Biochemist: The site on this GSKIP domain-containing protein from Zophobas morio is largely helical, with leucines and phenylalanines set among charged and polar side chains. How does a minibinder cover the greasy groups while accommodating the polar ones? Here are the sequences.

Target: MTEKVLDAENWKLEALAVVKDIENHVKSITVLNGTDQQIYFNLTTIEGNDFCIELSGSGFRVAGKSYNQKSDENEDFFETPYSLLDHVSPSFHKSFGNELLSKLTDLSNKNL

Starting binder: QSSEDEEDKEFFNQIINAIKEVFDQLIKNGGSLSELAELVEKYHRPMYNPFKKYGMKEEFETLLDLMKKLQ

The predicted pose of the binder on its target:
């Protein structure tokens, strides 16, 4: 019981870190309840497409093509949230890359 | 579609060149590389799939060389 609670809390912490990393590159993302083995997100891409995403020890996968859909069908796992977003959100890489360019410009200006 | 591919390649070239320019600026001015290293560590992973998709081997090798210098 205690190990299951700690694993579930760890997945929640991992999911919150994922949200922080990608929230500016999606239209919306919400962490759903999980278990000691996996956690889910409802995610809307910047293109406006809805997904339910699973995070587990196997990585990230599309669990559904609508919110709250937690299918066990065979879908490819991605090692990172970025690889999954590249697959489902064509505009993601430019959004992410523009953020990096902005931060590089800030760093350059700070060190003139 | 082919013109979108060229825009994407140019975009990722722009990113690599920007990292190189900041690196060179910091070396020239005697600045710390630590903040640049943190940015590259945080942001480099999303670039791997586009580099593979577009066959950008030289740009990928450039990124790896910069990451090695930043460690």
């Amino acid at each position: 019981m205690t190990e299951k609670v700690l694993d579930a809390e760890n997945w929640k912490l991992e999911a919150l870190a994922v949200v922080k990393d990608i929230e500016n590159h999606v239209k919306s993302i919400t962490v759903l309840n999980g278990t000691d083995q996996q956690i889910y997100f409802n995610l809307t891409t910047i293109e406006g497409n809805d997904f339910c995403i699973e995070l587990s020890g196997s990585g990230f996968r599309v669990a559904g093509k609508s919110y709250n859909q937690k299918s066990d069908e065979n879908e490819d796992f991605f090692e990172t949230p970025y690889s999954l977003l590249d697959h489902v959100s064509p505009s993601f890489h430019k959004s992410f890359g523009n953020e990096l360019l902005s931060k590089l410009t800030d760093l350059s200006n700070k060190n003139l | 579609q082919s013109s979108e591919d060229e825009e994407d390649k140019e975009f990722f070239n722009q990113i690599i060149n920007a990292i190189k320019e900041v690196f060179d600026q910091l070396i020239k001015n005697g600045g710390s590389l630590s903040e640049l290293a943190e940015l590259v560590e945080k942001y480099h992973r999303p670039m791997y799939n586009p580099f593979k998709k577009y066959g950008m081997k030289e740009e990928f090798e450039t990124l790896l060389d910069l990451m090695k210098k930043l460690q």

Structural biologist: Every structure we discuss, and every gain, loss or lack of change, is computed rather than measured. Each design is compared with the parent, meaning the best binder up to that point.

Biochemist: Is the interaction likely to be reinforced by F11M in the binder's first helix?

Structural biologist: No, it is likely left as is. The ring lies against the target's K94, G97, N98 and L101, while methionine keeps only K94 and G97. Small shifts elsewhere, such as binder L39 reaching target L100, may compensate.

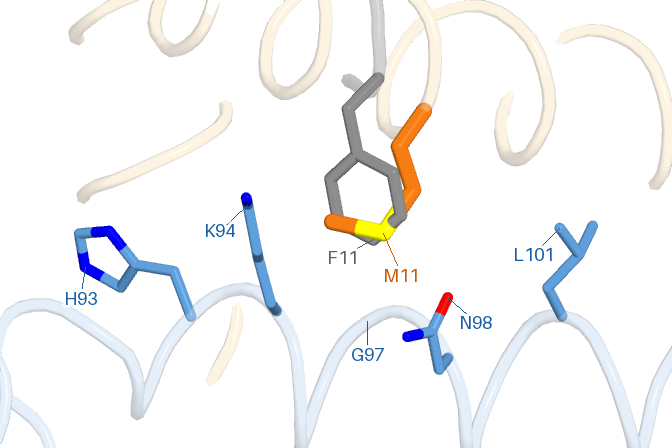
F11M beside target H93, K94, G97, N98 and L101, with the old side chain gray, the new one orange and target residues blue. Each close-up shows one of several predicted models, with close polar atoms joined by dashes; some don't hold up in repeat predictions, and the text doesn't count them.

Biochemist: Would ordering D8Y give me a better binder than I have now?

Structural biologist: No, a predicted equivalent. Aspartate hydrogen-bonds to target H93 and pairs with K94, whereas tyrosine simply rests on H93. Those polar links seem dispensable, perhaps because water competes for them.

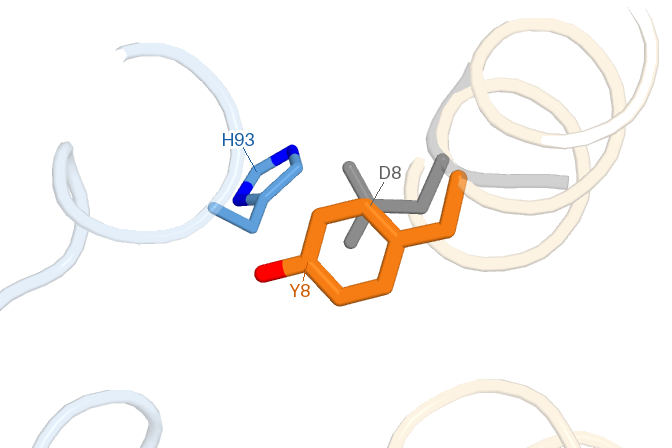
D8Y near target H93, with the old binder laid onto the new pose.

Biochemist: Would I19M, Q25A and Y43L together compromise the binder's hold?

Structural biologist: Yes, likely so. Methionine preserves the contact with target L104, but alanine gives up Q25's hydrogen bonds to target S108 and N111. In the second helix, leucine covers the same target residues as Y43 but cannot hydrogen-bond to E99. Either polar loss could be responsible.

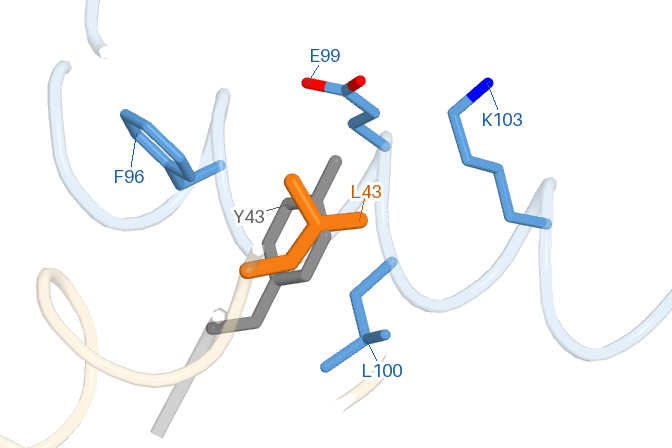
Y43L against target F96, E99, L100 and K103.

Biochemist: Is F12Y with L26F likely to reinforce the interaction?

Structural biologist: Yes, likely reinforced, and this design becomes the parent. The new hydroxyl lets Y12 hydrogen-bond to target H93, both side chain and backbone. F26 keeps leucine's contact with target N111 and adds L107, plausibly burying more nonpolar surface. Binder D8 and N29 lose hydrogen bonds, however, and neither mutation can take sole credit.

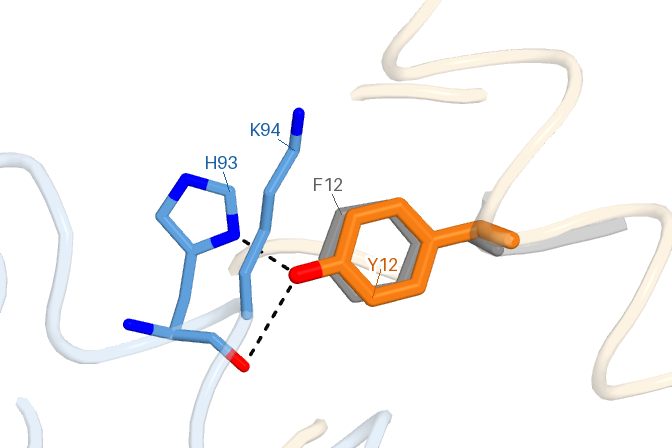
F12Y beside target H93 and K94.

Biochemist: Would A18K give me a better binder?

Structural biologist: No, it is expected to be equivalent. Alanine only grazes target L101 and L104, and lysine lays its methylene chain across them. The cost of restraining a flexible side chain may cancel that benefit.

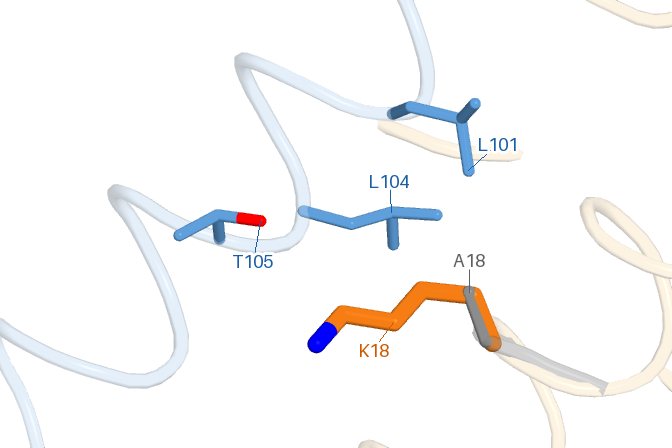
A18K near target L101, L104 and T105.

Biochemist: Would Y12N compromise the hold?

Structural biologist: Unlikely; it probably stays the same. Asparagine loses the ring contact and the backbone hydrogen bond to target H93, but still bonds to its side chain. A polar partner may be enough here, and the parent keeps Y12.

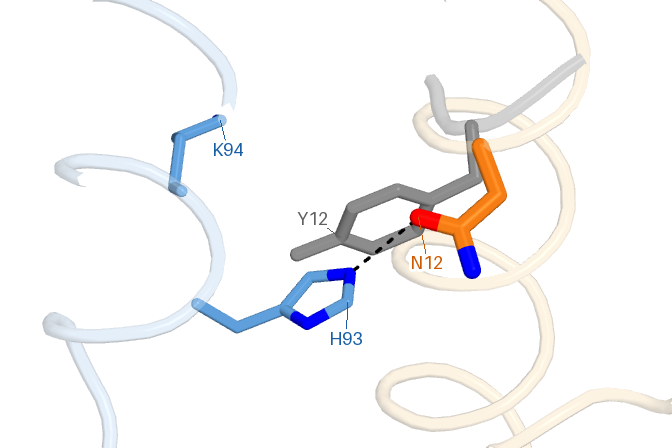
Y12N beside target H93 and K94.

Biochemist: Is Y43H likely to strengthen the interaction?

Structural biologist: No, likely to undermine it. Tyrosine spans target F96, E99, L100 and K103 and hydrogen-bonds to E99. Histidine retains only F96 and L100. With no other mutation involved, this suggests that tyrosine's reach and hydroxyl matter.

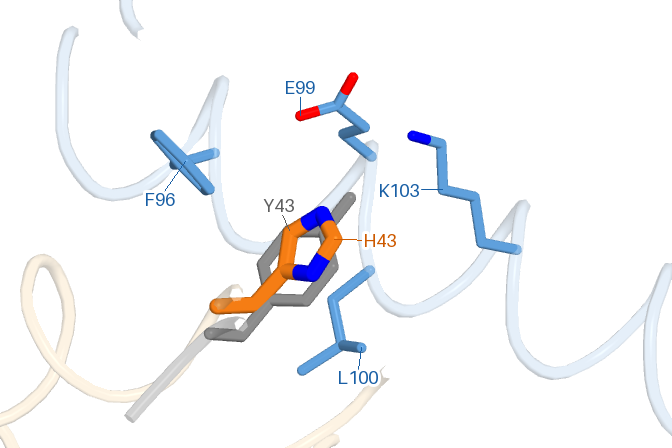
Y43H against target F96, E99, L100 and K103.

Biochemist: Would ordering K42R, in the second helix, get me a better binder?

Structural biologist: No, an equivalent one by prediction. The lysine sits near a like charge, target K103, and arginine makes no lasting contact. Any repulsion relieved is apparently minor.

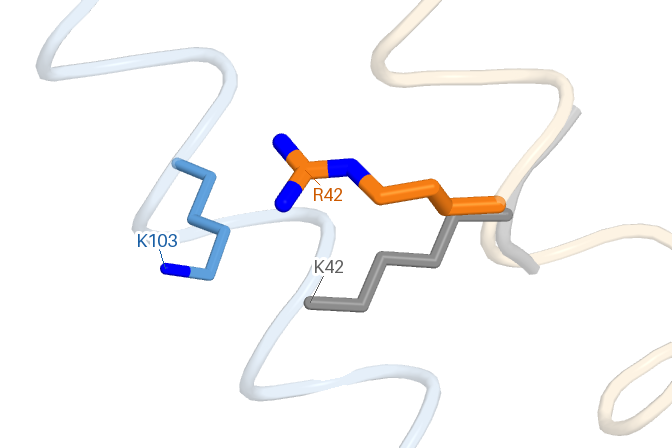
K42R near target K103.

Biochemist: Would combining F11Y with Y43H loosen the hold?

Structural biologist: Yes, it likely would. Y11 gains hydrogen bonds to target N98 and the K94 backbone. H43 now touches the same target residues as tyrosine, yet still lacks the E99 bond, and binder Y12 loses its backbone bond to target H93. Y43H is unfavorable alone, so F11Y need not be harmful, but it does not rescue the design.

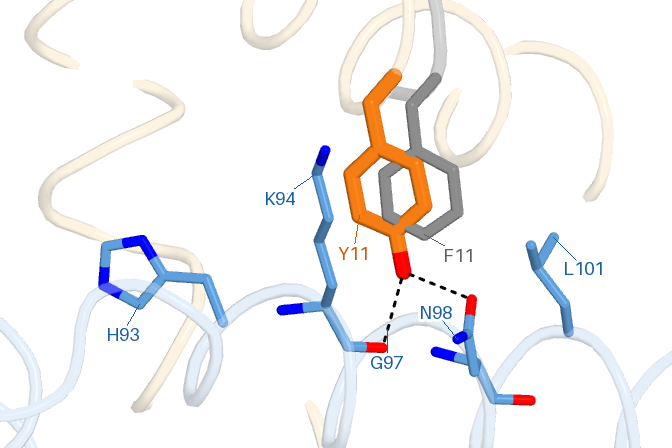
F11Y beside target H93, K94, G97, N98 and L101.

Biochemist: Are K20R and N49S likely to reinforce the interaction?

Structural biologist: No, they likely undermine it. Neither residue at binder position 20 engages the target. In the loop after the second helix, N49 hydrogen-bonds to target S83 and D86, while the shorter serine merely touches D86. That loss may contribute, as may binder Y12 again losing its backbone bond to target H93.

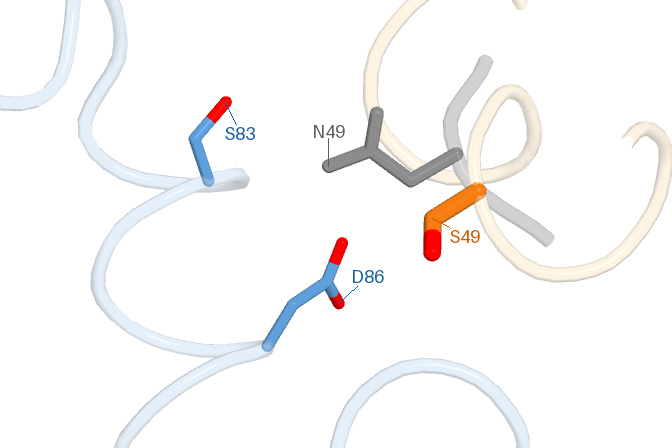
N49S near target S83 and D86.

Biochemist: Would I15R with L36F give me a better binder?

Structural biologist: No, a far worse one is predicted, with no reliable placement on the target. In the parent, I15 nestles against target G97, L100 and L101, and L36 meets target L107. Burying a charge or crowding in a ring could each be disruptive, but that is inference from the parent alone.

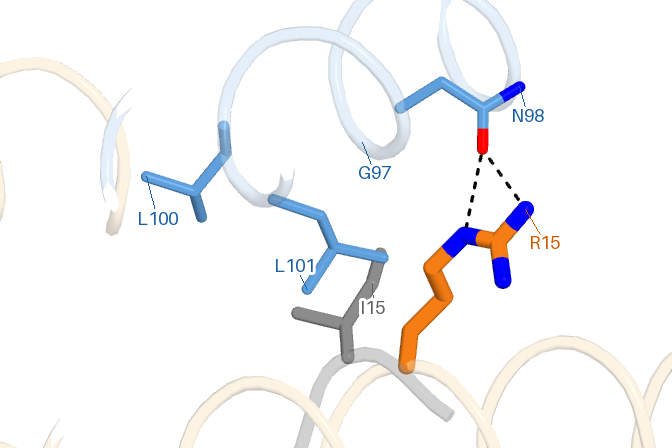
I15R with target G97, N98, L100 and L101.

Biochemist: Would E10A, A18K and T62S together compromise the hold?

Structural biologist: Unlikely; it probably stays the same. Binder positions 10 and 62 make no persistent target contact before or after, and K18 again lies over target L101 and L104 without evident benefit.

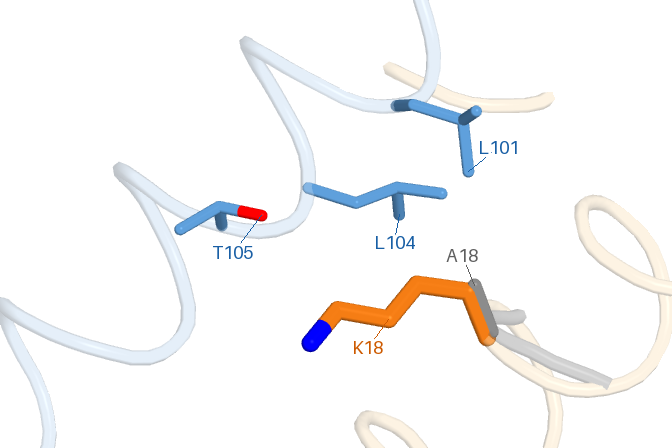
A18K, from the combined design, near target L101, L104 and T105.

Biochemist: Is the loop mutation M47N likely to reinforce the interaction?

Structural biologist: Yes, likely reinforced, so it joins the parent. Methionine lies against target F96 and G97, whereas asparagine hydrogen-bonds to E79 in a target loop. Its amide suits that carboxylate and may anchor this edge. The wider interface adjusts too: binder D8 regains its bond to target H93, while Y12 loses its bond to that side chain.

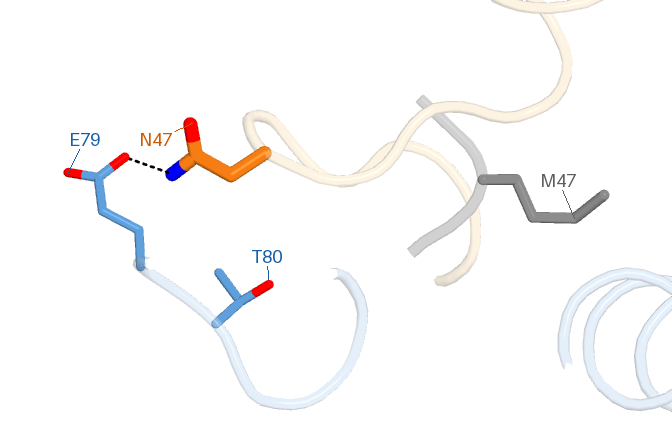
M47N near target E79 and T80, with the old binder laid onto the new pose.

Biochemist: On this parent, would ordering A18K give me a better binder?

Structural biologist: No, the prediction is again for an equivalent one. Lysine covers target L101 and L104, while binder V22 slips off L104. Alanine stays.

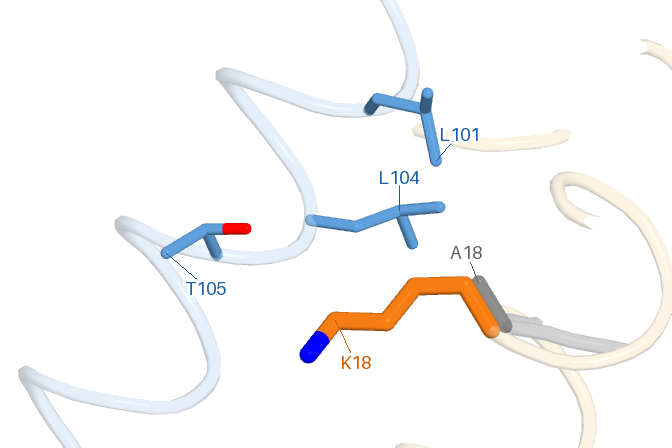
A18K on the parent carrying N47, near target L101, L104 and T105.

Biochemist: Would I15V, G31N and N49S together compromise the hold?

Structural biologist: Unlikely; it would probably tighten, and all three mutations are carried forward. Valine gives up target G97 but keeps L100 and L101. In the loop after the first helix, N31 settles against target N111, which glycine hardly reaches, and binder Q25 regains close contact with target S108. N49 has no stable target contact in this parent, so serine may now cost nothing. Which mutation drives the gain is unresolved.

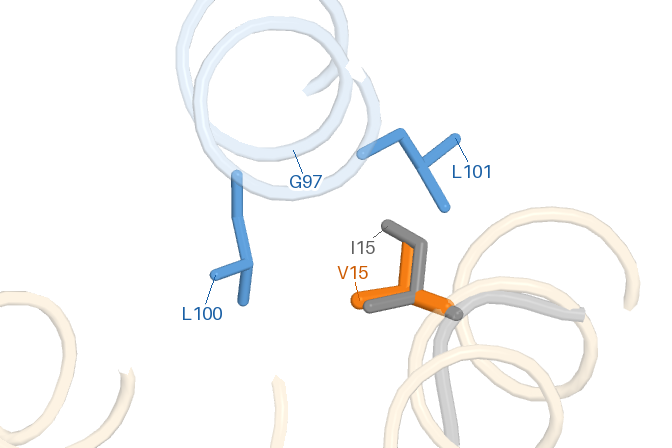
I15V against target G97, L100 and L101.

Biochemist: Are H44K and F60Y likely to reinforce the interaction?

Structural biologist: No, they likely undermine it severely, leaving no trustworthy bound arrangement. Neither H44, just after the second helix, nor F60, in the fourth, steadily touches the target, so the contacts don't explain it. A disturbed binder fold is one possibility.

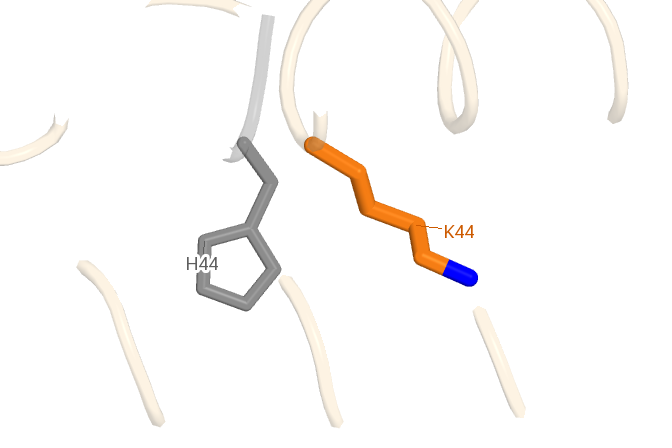
H44K, with the variant laid onto the earlier design's pose and no target residue close enough to draw.

Biochemist: Which design comes out best overall?

Structural biologist: The one carrying F12Y, I15V, L26F, G31N, M47N and N49S. It is predicted to be far better than the start, with a confidently modelled interface.

Final binder: QSSEDEEDKEFYNQVINAIKEVFDQFIKNGNSLSELAELVEKYHRPNYSPFKKYGMKEEFETLLDLMKKLQ

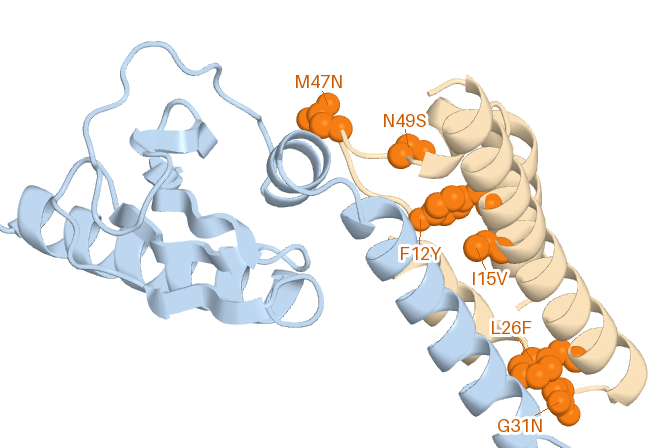
The whole final complex, with the target pale blue, the binder pale orange and side chains that differ from the start as orange spheres.

Biochemist: So what does this target want from a binder?

Structural biologist: The predictions favor a nonpolar center with polar partners around it. Binder V15, I19, V22, F26, L36 and L39 cover the target's leucines 100, 101, 104 and 107, with F11 alongside, where methionine also serves. The clearest single-position preferences are tyrosine at 43, covering target F96 and L100 while bonding to E99, and asparagine at 47, facing target E79.

At the edges, the favored design has a hydrogen-bonding residue at binder position 12 for target H93, Q25 for target S108, and N31 against target N111. Binder E35 and K53 pair with target K110 and D86, and R45 and Y48 gather around target Y82 and F96, although no mutation probes those roles. Binder positions 8, 18 and 42 tolerate the alternatives tried, while the value of N49 seems to depend on the parent.

The predictions argue against replacing Y43 with a side chain that misses target E99, against combining a charge at binder position 15 with a ring at 36, and against pairing H44K with F60Y, even though those positions lie outside the modelled contacts.